The starting design is a nanobody (VHH) that lies across the strands of a PepSY domain-containing protein from Paenibacillus, meeting it through CDR2, CDR3 and the framework.

Target sequence: MKQPAEEQRQAEADKAMAVGTQYFKEKYGLEVDWTRHEFQPEYVSDYLALYGNVHGKPDQEVYAQVDYKTFEVISTVRPEE

Starting design: EVQLVESGGGLVQPGGSLTLSCAASGFTVSTYSMAWYRQAPGKKRELVAGITRSGTRMYADSVKGRFTISRDNAKNSVYLQMNSLRAEDTAVYYCAASDTGSLRPEFIDYWGQGTLVTVSS

Structure prediction before any mutation:
Amino acid sequence: MKQPAEEQRQAEADKAMAVGTQYFKEKYGLEVDWTRHEFQPEYVSDYLALYGNVHGKPDQEVYAQVDYKTFEVISTVRPEE
Amino acid sequence: EVQLVESGGGLVQPGGSLTLSCAASGFTVSTYSMAWYRQAPGKKRELVAGITRSGTRMYADSVKGRFTISRDNAKNSVYLQMNSLRAEDTAVYYCAASDTGSLRPEFIDYWGQGTLVTVSS
């Protein structure tokens, strides 16, 4: 059984990934797969780092930073073109 | 021995330009993915720009249109042309190299020493 904090972190990660996926699709027309996420310690920062790739192209990495309290996309990095 | 040596940092006014250089030795830059990261005081380092070994370029939203990454294989070097500089670009800039091709921090094999860029009026 997961502890309550782990359940909250997983829910935050799931929501952040969903937000990031929607953001890339709406803003850039890119379908992305998120393959890793990384929380920062709460005393360090307020964002979740997302790491992924363009769907079907694992060598075309994409990145996002999502505020895990507001779920705002702070920044993205994506391949040019 | 692998080395990445950055140069070109300095003090510049807002709206100004700088070119950062990263000279590599001990490996061939064309066989690695190369990146520029930066770290502002009190923040974690962040990916600014990357160029894969196949030549695909990547930029953070905050620098797109202002910064250009390039690679000169004959000089075994990578560059970051920074135009229209802003105060928020103030940071230590690091050259990074990845043998696996991933530019995620945990997959970076080599980091340079960093070069300071200060944008101040």
């Amino acid at each position: 059984m997961k502890q309550p904090a782990e359940e909250q972190r997983q829910a935050e990660a799931d929501k952040a990934m969903a937000v990031g996926t929607q953001y890339f699709k709406e803003k850039y027309g890119l379908e992305v797969d998120w393959t890793r996420h990384e929380f920062q310690p709460e005393y360090v920062s307020d964002y979740l780092a997302l790491y992924g790739n363009v769907h079907g192209k694992p060598d075309q990495e994409v990145y996002a930073q999502v505020d895990y309290k507001t779920f705002e996309v702070i920044s993205t990095v994506r391949p040019e073109e | 021995e692998v080395q990445l040596v950055e140069s070109g940092g300095g003090l510049v006014q807002p709206g100004g330009s700088l070119t950062l250089s990263c000279a590599a030795s001990g490996f061939t830059v064309s066989t690695y993915s190369m990146a520029w990261y930066r770290q502002a005081p009190g923040k974690k380092r962040e990916l600014v720009a990357g160029i894969t070994r196949s030549g695909t370029r990547m930029y953070a939203d905050s620098v797109k249109g202002r910064f250009t990454i390039s690679r000169d294989n004959a000089k075994n070097s990578v560059y970051l042309q920074m135009n229209s500089l802003r105060a928020e670009d103030t940071a230590v800039y690091y050259c990074a190299a990845s043998d696996t091709g991933s530019l995620r921090p945990e997959f970076i094999d080599y980091w340079g020493q960093g070069t300071l860029v200060t944008v101040s009026s």

Numbering is sequential along each chain and follows no antibody scheme. In CDR3, Ser102 to Glu106 face target Arg36, Tyr51, Glu61 and Tyr63. CDR2 and framework Asp61 run along target Thr76 to Glu80, while framework Lys44 rests against target Gln40 and Val44. All structures and binding outcomes here are computed rather than measured, with designs ranked by a model's assessment of the interface.

## Round 1

Asp99Lys reverses a CDR3 charge that has no lasting contact with the target. The variant ranks higher and becomes the running best. Lys99 makes no lasting contact either. Binder Met58 gains packing with target Tyr63 and binder Asp61 loses its salt bridge to target Arg78, but neither change clearly explains the gain.

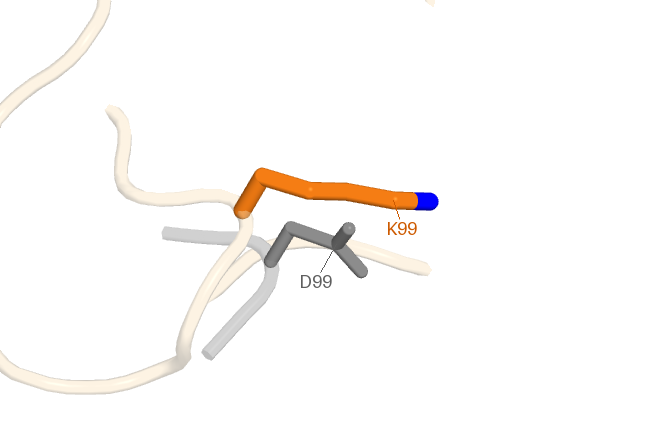
Asp99Lys, with the old side chain gray and the new one orange; target residues, blue in other close-ups, are too distant to draw. Here and below, any dashes link polar atoms that lie close in one sampled model; a bond that most other predictions lack is treated as absent in the text.

## Round 2

Glu106Trp replaces a CDR3 glutamate that pairs with target Arg36 but lies near the like charge of target Glu38. The modelled interface improves, and the substitution is kept. Tryptophan lies against target Arg36 and Tyr51, so broader packing and relief of repulsion probably outweigh the lost salt bridge.

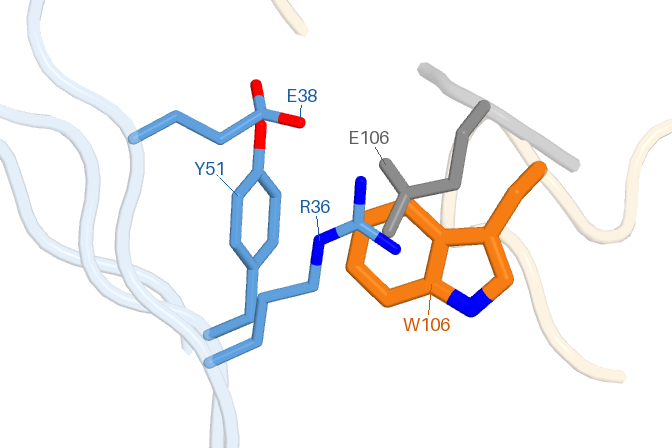
Glu106Trp with target Arg36, Glu38 and Tyr51.

## Round 3

Thr56Ile+Arg104Ile+Trp106Asp alters both contacting loops. Thr56 touches target Pro79, Arg104 forms a salt bridge with target Glu61, and Trp106 covers target Arg36 and Tyr51. The combination is far inferior by the score and is discarded. Ile56 only grazes the target, Ile104 contacts target Tyr51 alone, and Asp106 pairs with target Arg36. Lost CDR3 contacts are a plausible cause, although the three effects cannot be separated.

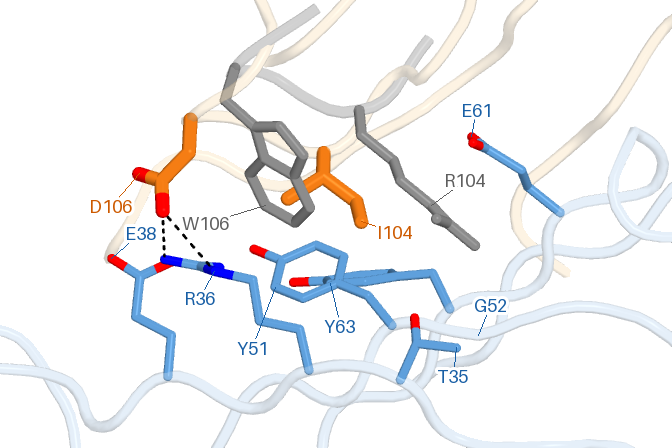
Arg104Ile+Trp106Asp with target Arg36, Tyr51, Glu61 and Tyr63.

## Round 4

In Thr31Ser+Thr56Ile+Gly101Asp, only Thr56 starts with a steady contact, to target Pro79. The set is predicted to be beneficial and is carried forward. Ile56 spans target Asp59 and Pro79, and binder Tyr59 gains a backbone hydrogen bond to target Arg78. Ser31 and Asp101 make no steady contact, which suggests a better-seated CDR2 without isolating the cause.

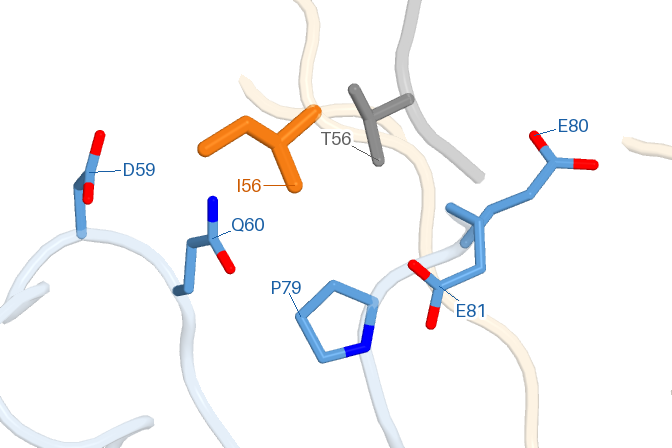
Thr56Ile with target Asp59, Gln60 and Pro79.

## Round 5

Pro105Lys removes a CDR3 ring that rests on target Tyr51. The change is predicted to be neutral, and proline stays. Lysine finds no consistent partner, implying that the proline contact contributes little.

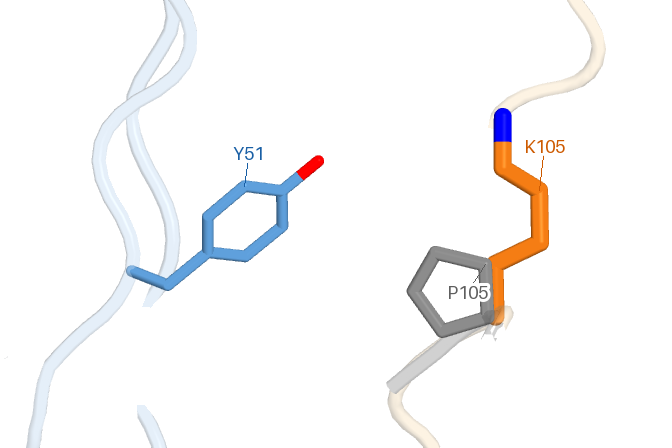
Pro105Lys beside target Tyr51.

## Round 6

Trp106Tyr shrinks the aromatic group lying against target Arg36 and Tyr51. The modelled interface deteriorates sharply, so tryptophan remains. Tyrosine holds neither contact, and binder Arg104 loses its salt bridge to target Glu61. The larger indole may help to position the rest of the loop.

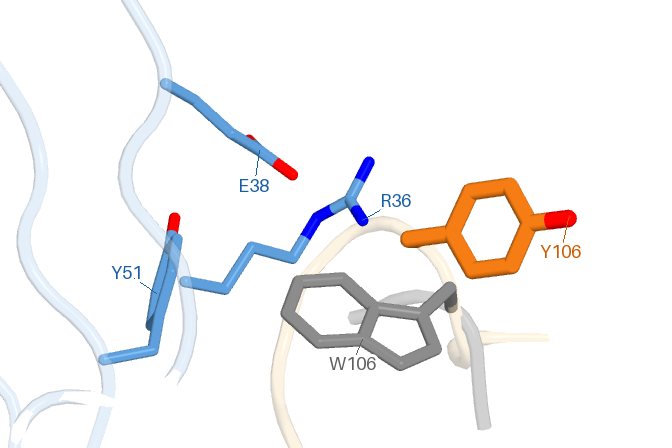
Trp106Tyr with target Arg36, Glu38 and Tyr51.

## Round 7

Met58Arg puts a charge where CDR2 leans on target Arg78 and Pro79. The variant ranks far lower and is dropped. The model cannot place it reliably, leaving its contacts unknown, but a long cation may be crowded or repelled beside target Arg78.

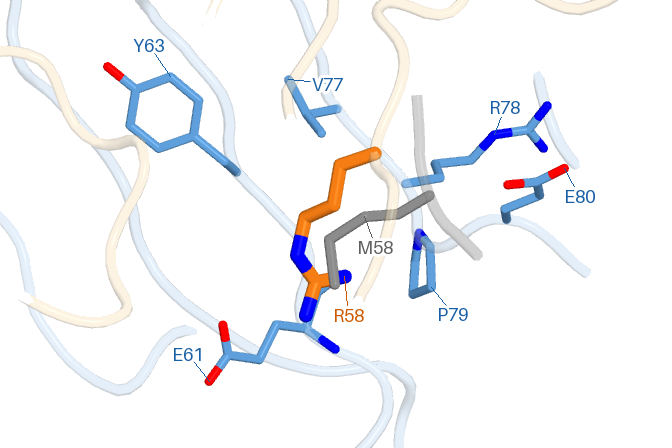
Met58Arg with target Val77, Arg78 and Pro79.

## Round 8

Arg104Ile replaces a residue that contacts target Tyr51 and Tyr63, pairs with target Glu61 and hydrogen-bonds to the backbone of target Gly52. It is expected to reduce affinity greatly and is rejected. Only the packing against Tyr51 survives, probably because the short, branched side chain cannot span the site.

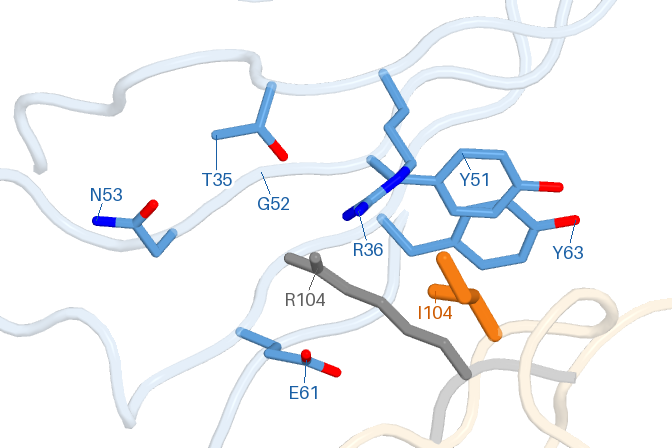
Arg104Ile with target Tyr51, Gly52, Glu61 and Tyr63.

## Round 9

Leu103Phe enlarges a CDR3 residue whose backbone hydrogen-bonds to target Glu61. By the score, the result is inferior to the running best, which keeps leucine. The backbone bond switches to target Tyr63, suggesting that the ring changes how the loop sits.

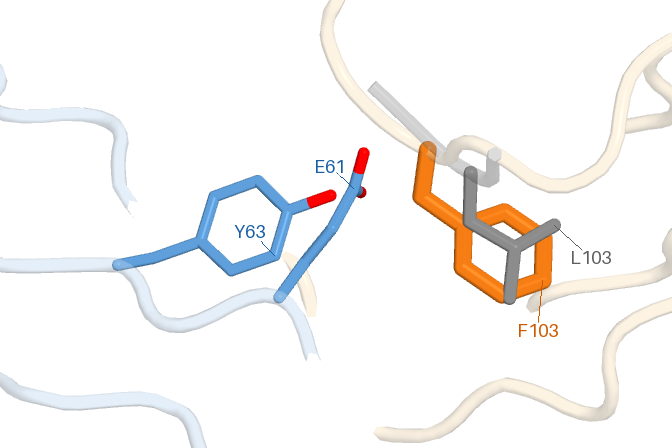
Leu103Phe with target Glu61 and Tyr63.

## Round 10

Arg104Phe exchanges the arginine, with its packing and its salt bridge to target Glu61, for an uncharged ring. The ranking is essentially unchanged, and arginine is retained. Phenylalanine lies against target Tyr51, Gly52, Glu61 and Tyr63 and preserves the backbone hydrogen bond to Tyr63. Broad, flat packing can apparently compensate for the charge pair.

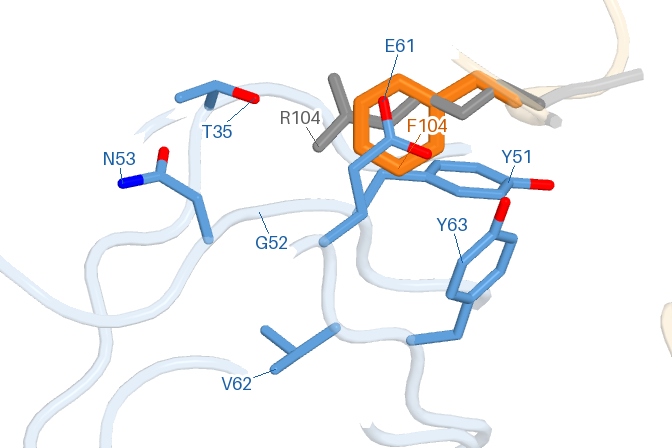
Arg104Phe with target Tyr51, Gly52, Glu61 and Tyr63.

## Round 11

Trp106Ser substitutes a small polar group for the indole on target Arg36 and Tyr51. Predicted to be strongly deleterious, it is set aside. Serine merely brushes target Glu38, and binder Arg104 again loses its salt bridge, consistent with tryptophan supporting neighbouring contacts.

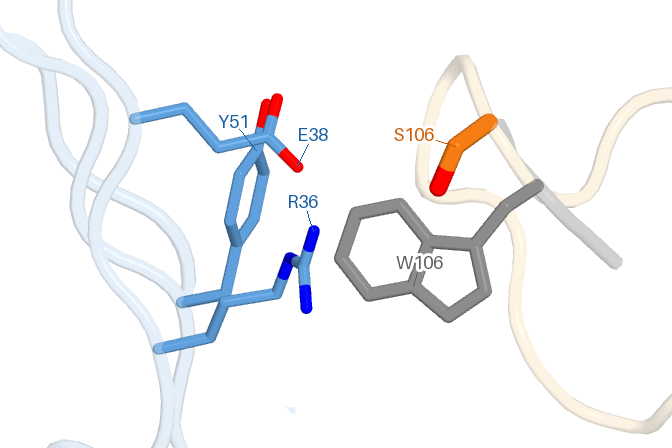
Trp106Ser with target Arg36, Glu38 and Tyr51.

## Round 12

Tyr59Trp+Arg104Asn+Pro105Thr changes the CDR2 tyrosine beside target Arg78 and Glu80, together with two CDR3 residues on target Tyr51. This variant ranks far below the running best and is not kept. No dependable bound arrangement emerges. Shortening residue 104 may contribute, as in round 8, but the other substitutions could also matter.

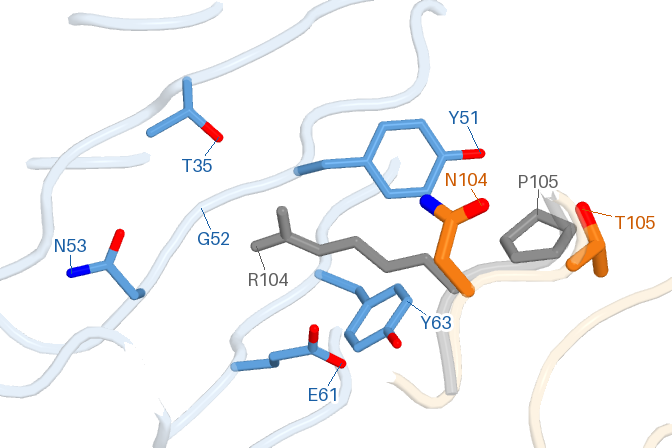
Arg104Asn+Pro105Thr overlaid on the earlier design's placement, with target Tyr51, Glu61 and Tyr63.

## Round 13

Met58Ser trims the side chain resting on target Arg78 and Pro79. The substitution is expected to enhance affinity and joins the running best. Serine only skims target Glu61 and Val77 to Glu80. Binder Asp61 gains packing with target Ser75 and a hydrogen bond to the backbone of target Thr76, while losing its bonds to target Tyr28 and Arg78. A smaller residue may let this stretch settle more comfortably against the target strand.

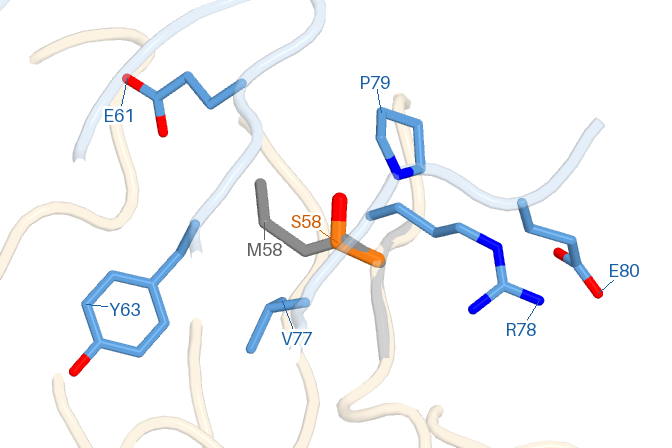
Met58Ser with target Glu61, Val77, Arg78 and Pro79.

## Round 14

Ile56Val+Arg57Asn+Leu103Gly affects the packing of Ile56 against target Asp59 and Pro79, and two residues whose backbones bond to target Glu80 and Glu61, respectively. It is much inferior by the score, and the running best stands. The modelled complex is too uncertain to explain why, though reduced packing and a more flexible CDR3 are possibilities.

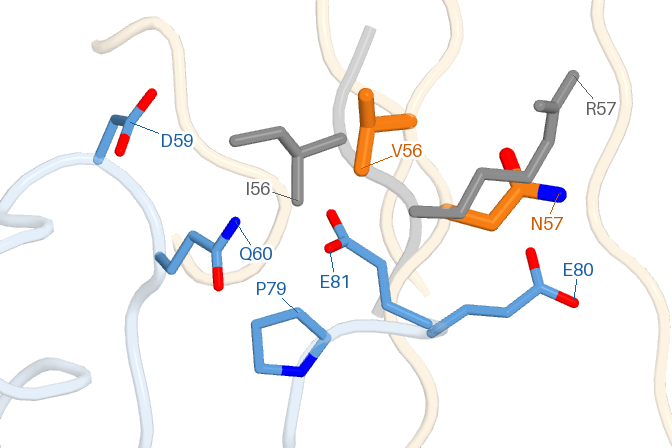
Ile56Val+Arg57Asn overlaid on the earlier design's placement, with target Asp59, Pro79 and Glu80.

## Round 15

Arg57Tyr+Ser102Glu+Leu103Arg replaces the backbone partner of target Glu80 and two residues that hydrogen-bond to target Glu61. The set is predicted to be highly deleterious and is discarded. Again the binder has no reliable placement. Glu102 might repel target Glu61, but no single substitution can be blamed.

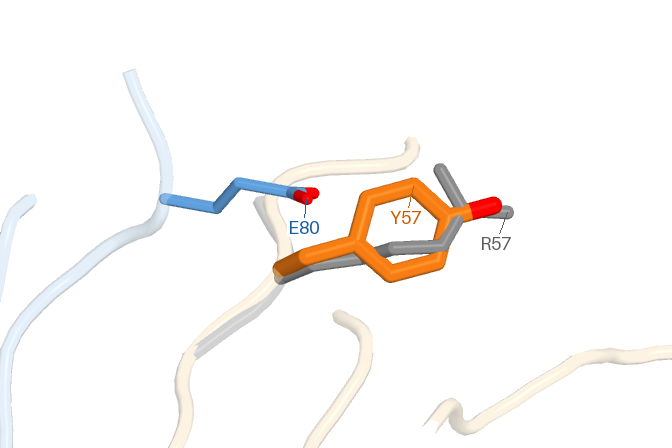
Arg57Tyr overlaid on the earlier design's placement, beside target Glu80.

## Round 16

Leu103His introduces a polar ring where the backbone bonds to target Glu61. The modelled interface deteriorates greatly, and leucine is kept. Histidine scarcely reaches Glu61, and the binder shifts, its Lys44 leaving target Gln40 and Val44 for target Asp46, Asp67 and Ile74. As with phenylalanine, a ring may disturb the loop shape that leucine supports.

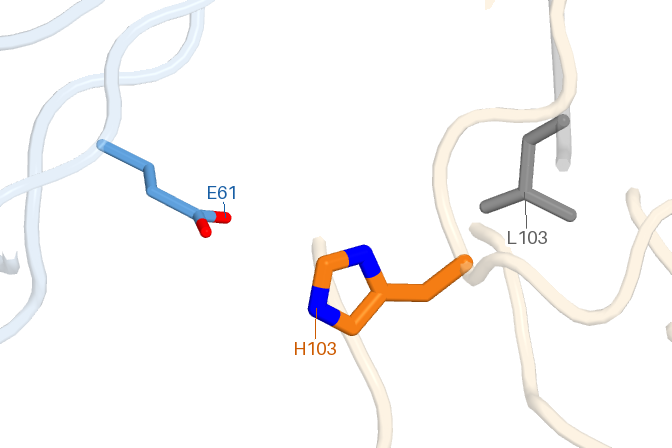
Leu103His beside target Glu61, with the old binder superimposed on the new placement.

## Round 17

Arg104Leu puts an aliphatic group in place of the arginine that pairs with target Glu61 and bonds to the backbones of target Gly52 and Val62. The variant ranks much lower and is not adopted. Leucine touches target Tyr51 and Glu61 but loses the polar bonds, apparently without the compensating breadth of phenylalanine.

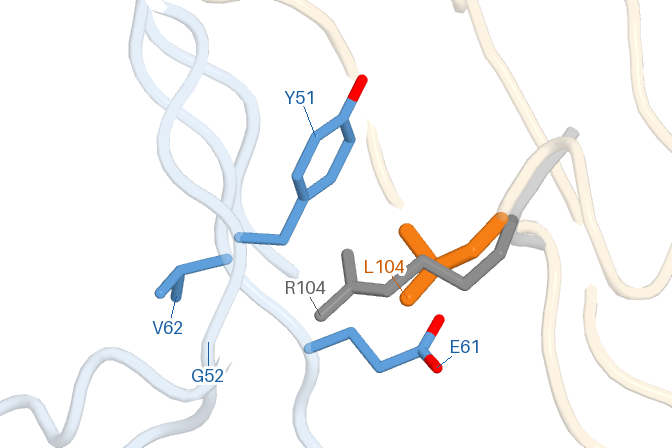
Arg104Leu with target Tyr51, Gly52, Glu61 and Val62.

## The final design

The best design overall comes from round 13 and carries Thr31Ser+Thr56Ile+Met58Ser+Asp99Lys+Gly101Asp+Glu106Trp. It is far superior to the start by the score, and its interface is predicted with confidence.

Final design: EVQLVESGGGLVQPGGSLTLSCAASGFTVSSYSMAWYRQAPGKKRELVAGITRSGIRSYADSVKGRFTISRDNAKNSVYLQMNSLRAEDTAVYYCAASKTDSLRPWFIDYWGQGTLVTVSS

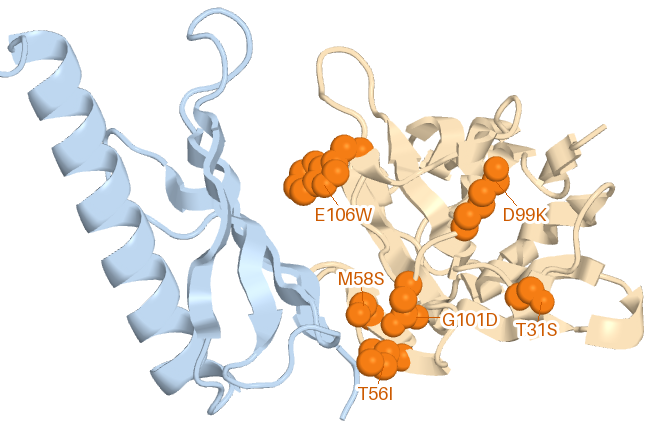
The final complex, with the target pale blue, the binder pale orange and side chains that differ from the start as orange spheres.

The predictions favor a CDR3 that covers target Arg36, Tyr51 and Glu61 with large, flat groups. Binder position 106 does best with tryptophan, for which neither tyrosine nor serine substitutes. Position 104 accepts arginine or phenylalanine, whereas isoleucine and leucine fare poorly. Leucine is preferred to either ring tried at 103, while 105 tolerates lysine. Lysine also outranks aspartate at 99, despite lacking a steady contact.

Along target Thr76 to Glu80, the favored binder makes backbone hydrogen bonds through Arg57, Tyr59 and Asp61. Between them, position 58 is best served by a small serine, and arginine there is to be avoided. Isoleucine at 56 appears to suit the surface at target Pro79, although its benefit is predicted only in combination with other substitutions.